Designing a nanobody against a Microcystis DUF29 domain-containing protein

Target sequence: METNLYEQDYYLWLEKTISLLENRQFSELDLENLIEEIKDMSRRERQKLESLLTKLLEHLLKLTYWQSKRDYNKNKWRREILNFRIQIKRIISNKKDGTYNTNLASYLTEILEQCYEDACHLFVEGYGIDKRLLSATPMGAIDQILDENWFPEFLGED

Starting nanobody, numbered sequentially along its chain: QVQLVESGGGLVQPGGSLRLSCAASGFTSSPQAMGWYRQAPGKQRELVARFIAEIDIDYADSVKGRFTISGDNAKNTVYLQMNSLKPEDTAVYYCNAKTIAAGNGGPIDKYWGQGTQVTVSS

This is the structural model for those sequences.
């Protein structure tokens, strides 16, 4: 492979790299750029999961705490929650057998507490209150948070 | 062991005022919601006033403008200032607290006090 193809024509570089891998021509790989591209893909995917999980948790907080908007918005929030769950599941699902990818599922568990803290901060933005007035822990484990049949109880329900 | 203890009830003439207090103890963290409910003889228990994490306050229509809920979540105490009392306000008033259980997917635990009698009569 030409030594500067990555900089000159990225799409052609991708196609040639795939061809070299499929034909097992490993000595011809632009290994330095390939490794960098794989690291970048991993970073982008993790960042997307973090963003989606934070948005999902923020909407679950709306269903739990936000009485004054609930009757008007409850169905909208439930649809948005479903969409975030679908997108997360699409990223973490193993194409071969439909089970979750173990590394990506472990990553969601790893970031859950931080994403919850961020969601609490976003949720109380505009009220001027301390986010410590919300529950200190996430509303559930990752399996429950992603369960399409589960929604949190509302604090204003008797 | 969680306890909610109401105080401040009693007999008052129509147009009078009372201030109820609810002292909460035994919670590991501040409750996410606290409020007051009441039950008159032969009637179902009804919401009077509640606040959720200081985000929302909800009053029953029958008490708006007359009753004010306030509190200090750091001290786990909630108050109900009742003004312009009417005979229809006669009931047992119950303090309620709700917490989200840690690590259990967020089931809501509900706690009730024993109640304090409010009687509005000439």
């Amino acid at each position: 492979m030409e030594t500067n193809l990555y900089e000159q024509d990225y799409y052609l570089w991708l196609e040639k790299t795939i061809s070299l891998l499929e034909n097992r021509q490993f000595s011809e790989l632009d290994l330095e750029n390939l490794i960098e591209e794989i690291k970048d893909m991993s970073r982008r995917e993790r960042q997307k999961l973090e963003s989606l999980l934070t948005k999902l948790l923020e909407h679950l907080l709306k269903l739990t705490y936000w009485q004054s908007k609930r009757d008007y918005n409850k169905n909208k929030w439930r649809r948005e929650i479903l969409n975030f769950r679908i997108q997360i599941k699409r990223i973490i699902s193993n194409k071969k057998d439909g089970t979750y990818n173990t590394n990506l599922a472990s990553y969601l568990t790893e970031i859950l507490e931080q994403c919850y803290e961020d969601a609490c901060h976003l949720f109380v933005e505009g009220y001027g209150i301390d986010k410590r007035l919300l529950s200190a822990t996430p509303m559930g484990a990752i399996d429950q948070i992603l369960d399409e049949n589960w929604f949190p109880e509302f604090l204003g329900e008797d | 062991q969680v306890q909610l203890v109401e105080s401040g009830g009693g007999l008052v003439q129509p147009g009078g005022s009372l201030r109820l207090s609810c002292a909460a103890s035994g919670f590991t963290s501040s409750p996410q919601a606290m409020g007051w409910y009441r039950q008159a003889p032969g009637k179902q228990r009804e919401l009077v006033a509640r606040f959720i994490a200081e985000i929302d306050i909800d009053y029953a229509d029958s008490v708006k403008g007359r009753f004010t809920i306030s509190g200090d979540n750091a001290k786990n105490t909630v108050y109900l200032q009742m003004n312009s009392l009417k005979p229809e306000d006669t009931a047992v008033y119950y303090c309620n607290a709700k917490t989200i259980a840690a690590g259990n997917g967020g089931p809501i635990d509900k706690y009730w006090g024993q109640g304090t009698q409010v009687t509005v009569s000439s």

All structures here are predictions, and every verdict on binding comes from scoring their interfaces, not from measurement.

Q: The starting design is the first incumbent. Its R50, in CDR2, forms a salt bridge with target D158 and a hydrogen bond to the G156 backbone, while A102, in CDR3, grazes target T137. How does R50→V with A102→G fare?

A: It ranks far worse, with no reliable pose predicted. Valine can form neither of the arginine's bonds, which is the likelier cause, although the edits are not tested separately.

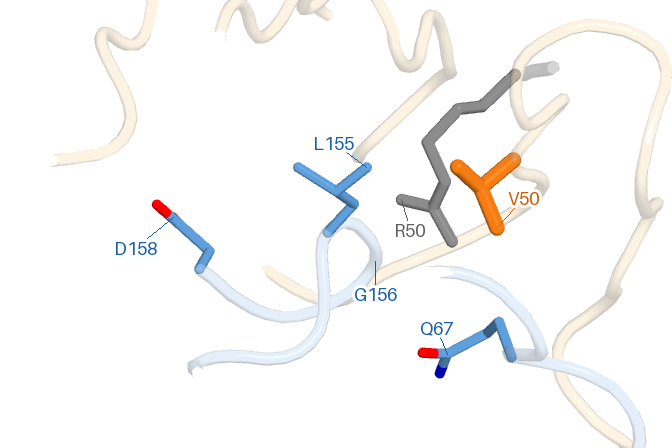
R50→V near target Q67, L155, G156 and D158, with the old side chain gray, the new one orange and target residues blue. Throughout, dashed lines are the polar contacts of just the one model drawn; the text follows the consensus of the predictions, so the two can differ.

Q: Binder D56, in CDR2, hydrogen-bonds to target Q67 and S68, and G105, in CDR3, bonds backbone to backbone with target M139. What follows from D56→N and G105→M?

A: The variant scores below the incumbent, and its placement is uncertain. Asparagine turns an acceptor oxygen into a donor group, which may suit the target backbone poorly. Methionine could also restrict a loop shape that glycine allows.

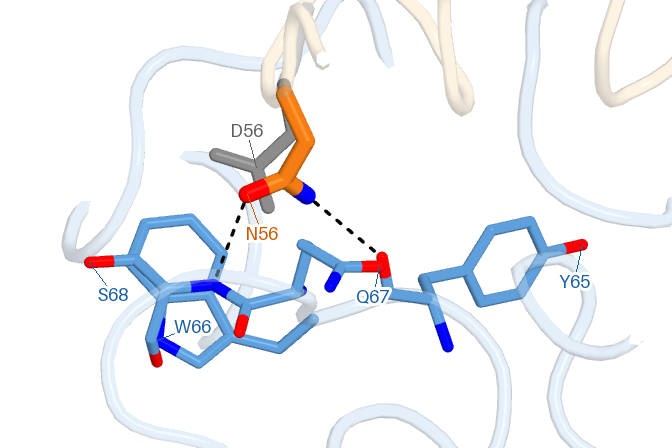
D56→N beside target Y65, W66, Q67 and S68.

Q: The next step pairs A102→I, at the edge of target T137, with I108→S. In CDR3, I108 lies against target E153, F154 and L155, its backbone bonded to E153. Where does this rank?

A: Far worse, and without a dependable pose. Small, polar serine probably leaves the greasy F154 and L155 side chains less covered, though added bulk at binder position 102 may contribute.

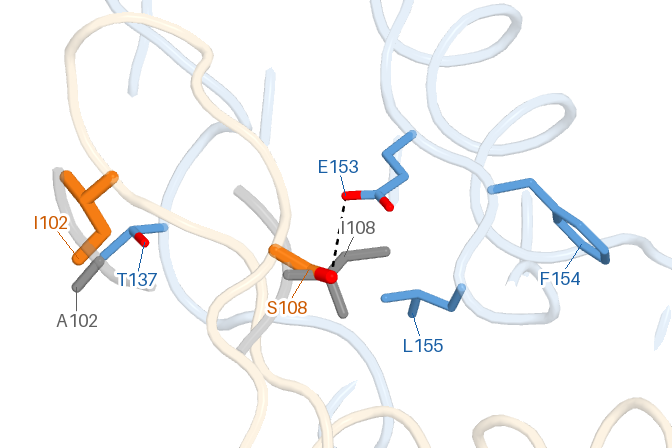
I108→S and A102→I with target T137, E153, F154 and L155.

Q: Binder A53, in CDR2, touches target Y65 and L133; I100, in CDR3, touches Y65 and L155; and I108 covers E153 through L155. What do A53→G, I100→V and I108→V do together?

A: They score far below the incumbent, and no pose can be trusted. Each edit removes a carbon from a nonpolar contact. The losses may add up, but no single edit can be blamed.

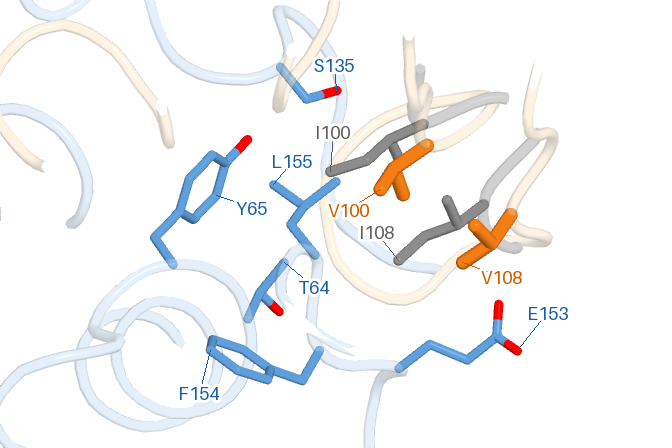
I108→V and I100→V, overlaid on the incumbent's pose, with target Y65, S135, E153, F154 and L155.

Q: Binder I55, in CDR2, nestles among target F123, Y127 and I129. K98, in CDR3, pairs with target D158 and bonds to the L155 and E157 backbone. How do I55→W and K98→T compare?

A: This step ranks far worse and yields no convincing complex. Threonine lacks the reach and charge to hold the target's acidic tail, and tryptophan may overfill the isoleucine's site.

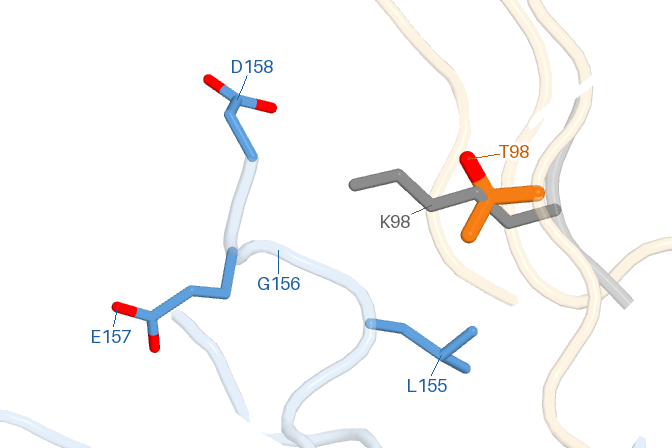
K98→T, overlaid on the incumbent's pose, with target L155, G156, E157 and D158.

Q: Binder E54, in CDR2, rests on target L133, and K110, in CDR3, only skims target E157 and D158. What is the effect of E54→D with K110→A?

A: The pair scores far below the incumbent, leaving the pose unresolved. These modest contacts do not readily explain the drop. Aspartate may be too short to cover L133, or the lysine's charge may help near the acidic tail.

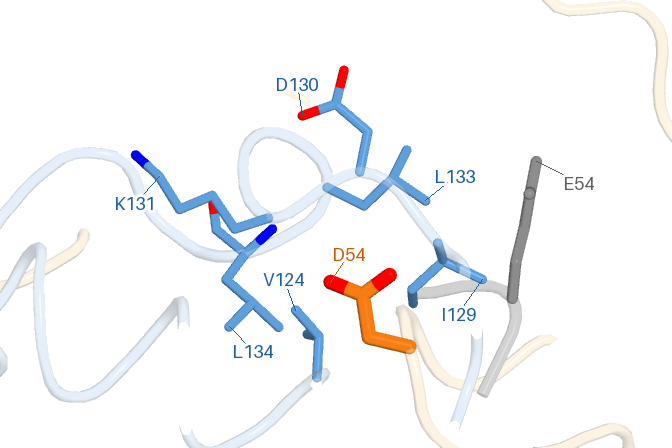
E54→D, overlaid on the incumbent's pose, with target I129, D130, L133 and L134.

Q: Binder A33, in CDR1, contacts target L155, E54 contacts target L133, and G106, in CDR3, shares a backbone hydrogen bond with target M139. What about A33→G, E54→P and G106→S?

A: The design ranks far worse, with no well-defined docking. All three edits alter backbone flexibility, so distorted loops are a plausible cause.

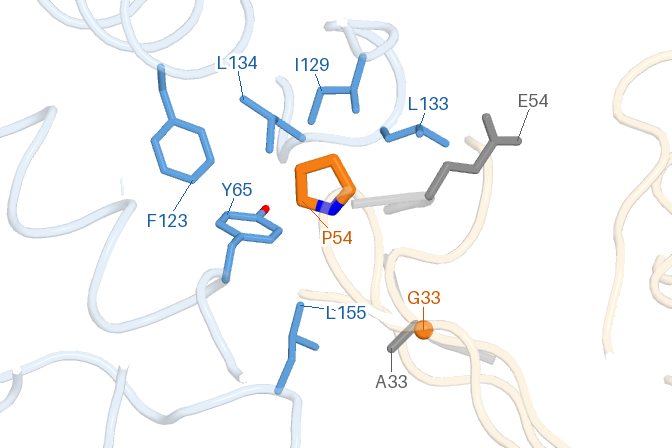
E54→P and A33→G with target Y65, I129, L133 and L155.

Q: Binder A53 sits against target Y65 and L133, while K98 holds target L155, E157 and D158. How does A53→L with K98→R turn out?

A: It ranks better and becomes the incumbent. L53 keeps the alanine's contacts and also reaches target I129 and L134. R98 retains the D158 salt bridge and adds a hydrogen bond to the G156 backbone. Fuller nonpolar packing and arginine's extra donors may both help, outweighing the lost bonds from binder D58 to target Q67 and binder G106 to target M139.

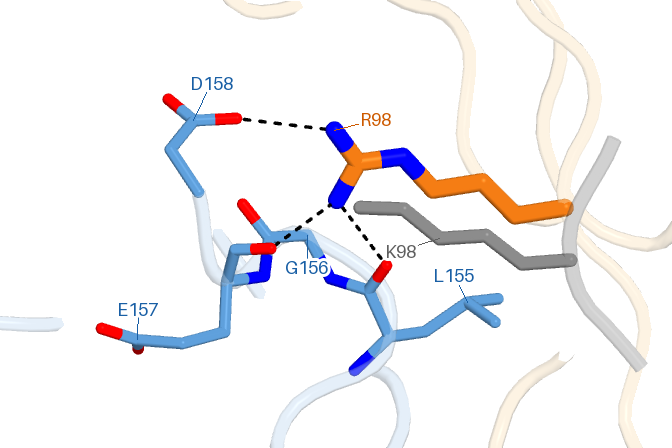
K98→R with target L155, G156, E157 and D158.

Q: Binder D58, in CDR2, now leans on target Q67 without a hydrogen bond, and I100 touches target Y65 and L155. Where do D58→I and I100→V place?

A: They score above the incumbent and are both kept. I58 still meets Q67, perhaps sparing the cost of an unpaired charge there. V100 keeps Y65 and trades L155 for S135, while the binder backbone at G105 and I108 gains bonds to target Q144 and E153, respectively. Valine at 100 is thus tolerated here, suggesting that its earlier setback involved the accompanying edits.

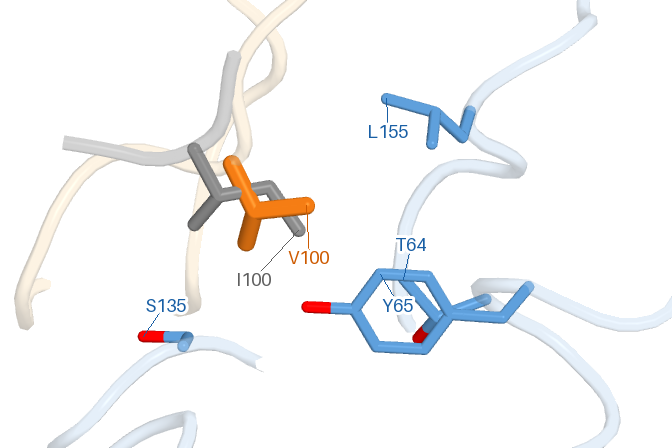
I100→V with target T64, Y65, S135 and L155.

Q: Binder R50 bonds to target Q67, G156 and D158. In CDR3, A102 and P107 merely brush target T137 and E153. What comes of R50→T, A102→S and P107→A?

A: The result ranks far worse. T50 makes no lasting contact, while S102 and A107 stay marginal. Binder Y37, in the framework, shifts its hydrogen bond from target D158 to E157, and binder I52 loses target Y65 and F154. Removing the arginine probably unsettles the tail and its surroundings.

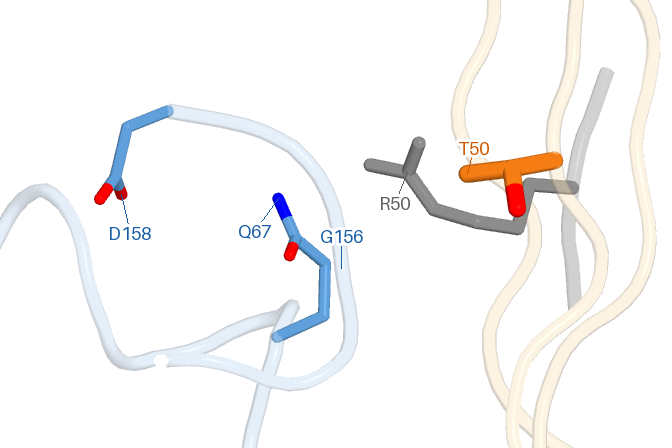
R50→T with target Q67, G156 and D158.

Q: Binder E54 lies on target L133. In CDR3, N104 lightly touches target M139 and Q144, and P107 brushes target E153. How do E54→R, N104→G and P107→K perform?

A: The variant scores above the incumbent and replaces it. R54 stays on L133, and G104 and K107 remain peripheral. New hydrogen bonds join the binder backbone at R50, G105 and G106 to target Q67, W150 and E153, respectively. A freer CDR3 may settle more closely, and added positive charge may suit this acidic target, but neither effect is isolated.

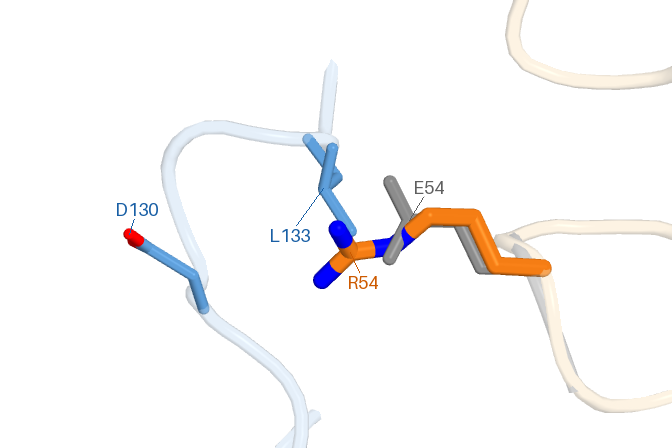
E54→R with target D130 and L133.

Q: Binder L53 contacts target Y65, I129, L133 and L134, D56 bonds to target Q67 and S68, and I58 touches Q67. What happens with L53→Q, D56→E and I58→V?

A: Together they rank far worse. Q53 bonds to the L133 backbone but gives up Y65 and L134. E56 keeps S68 and reaches Y127 but loses its hydrogen bonds to Q67, which V58 still touches. Binder Q32 and I52 also lose their packing against Y65. The new polar bonds apparently cannot make up for the lost fit.

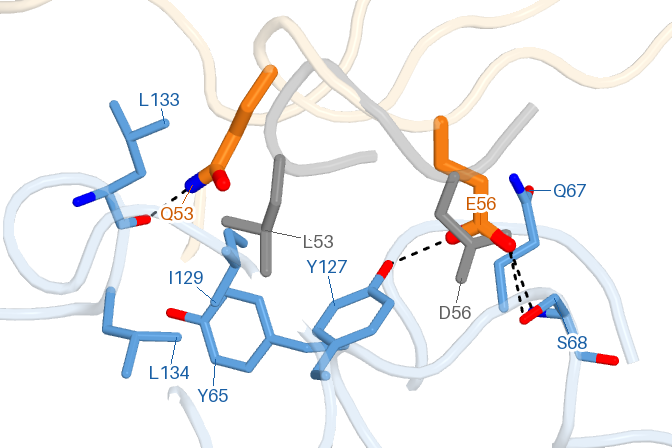
D56→E and L53→Q with target Y65, Q67, S68, Y127, L133 and L134.

Q: Binder I55 contacts target Y127 and I129, K107 grazes target E153, and I108 covers target L155 while bonding to E153 through its backbone. How do I55→T, K107→H and I108→P rank?

A: They score far below the incumbent, with no credible pose. Proline has no backbone NH to donate, and threonine offers less nonpolar surface than isoleucine. Either could matter.

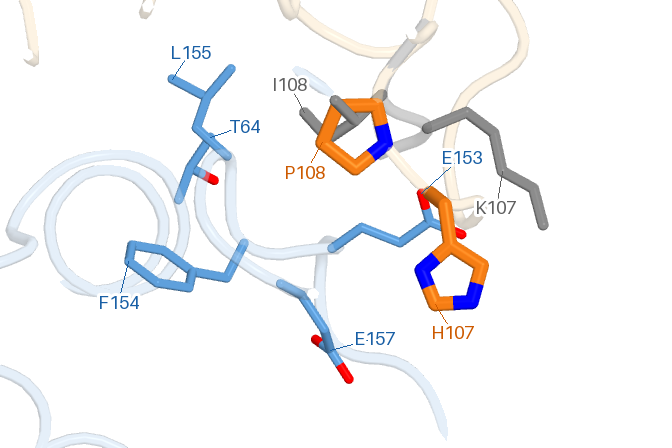
I108→P and K107→H, overlaid on the incumbent's pose, with target E153, F154, L155 and E157.

Q: Binder R50 links target Q67, G156 and D158, and nearby I52, also in CDR2, fits among target Y65, Q67, F154 and L155. What do R50→E and I52→V bring?

A: A far worse ranking, and no secure placement. Glutamate would be expected to repel D158, and valine may underfill the aromatic site. All three replacements of R50 fare badly, though each has companion edits.

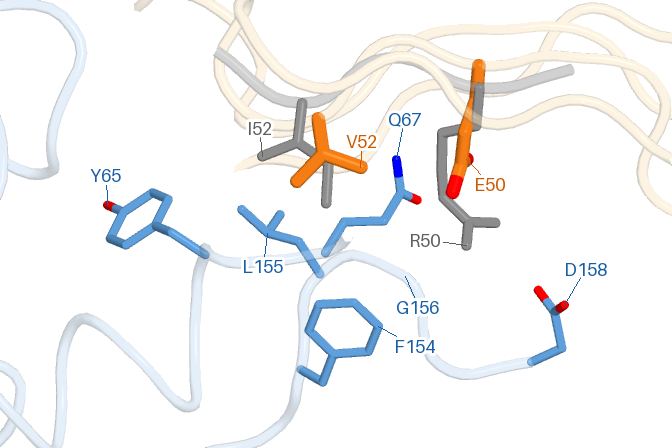
I52→V and R50→E, overlaid on the incumbent's pose, with target Y65, F154, L155 and D158.

Q: Binder I52 touches target Y65, Q67, F154 and L155, and D56 bonds to both target Q67 and S68. How does I52→L with D56→S compare?

A: It scores far below the incumbent. L52 loses Y65, S56 bonds to Q67 but loses S68, and binder L53 slips off target L134. Isoleucine's branching and aspartate's carboxylate both seem to matter, though their shares are unknown.

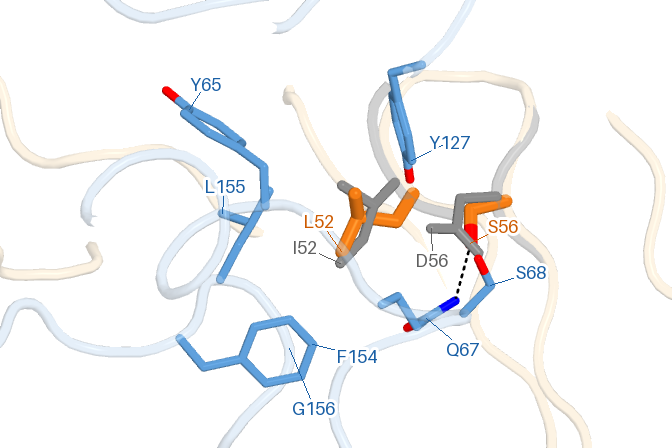
I52→L and D56→S with target Y65, Q67, S68, F154 and L155.

The best design overall carries A53→L, E54→R, D58→I, K98→R, I100→V, N104→G and P107→K. It ranks far better than the start, and its interface is predicted with confidence.

Its sequence: QVQLVESGGGLVQPGGSLRLSCAASGFTSSPQAMGWYRQAPGKQRELVARFILRIDIIYADSVKGRFTISGDNAKNTVYLQMNSLKPEDTAVYYCNARTVAAGGGGKIDKYWGQGTQVTVSS

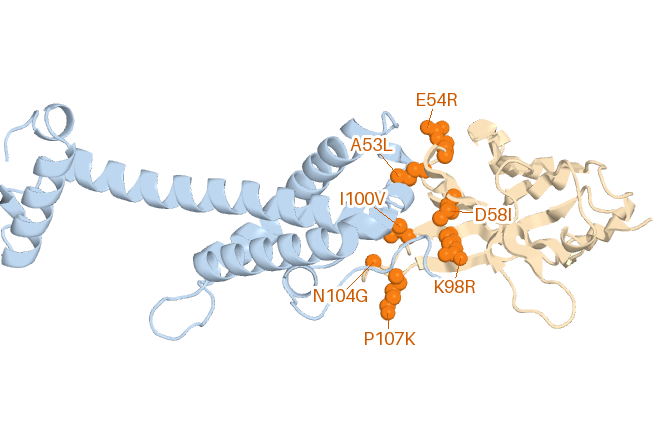
The whole final complex, with the target pale blue, the binder pale orange and side chains that differ from the start as orange spheres.

Every step combines edits, so the preferences at single positions are inferences. The predictions favor long, positive side chains at binder positions 50 and 98, where arginines pair with target D158 and bond to the tail's backbone. They favor aliphatic side chains at I52, L53, I55, V100 and I108, covering the target surface formed by Y65, Y127, I129, L133, L134 and L155. Aspartate at binder position 56 appears best suited to target Q67 and S68, while glycines at 105 and 106 let the CDR3 backbone meet target M139, W150 and E153.

The predictions disfavor short or acidic residues at 50, a short neutral one at 98, and replacements for D56. They also weigh against polar substitutes in the nonpolar patch, tryptophan at 55, and proline at 54 or 108. Even conservative changes to I52 and I108 appear only in designs that rank far worse.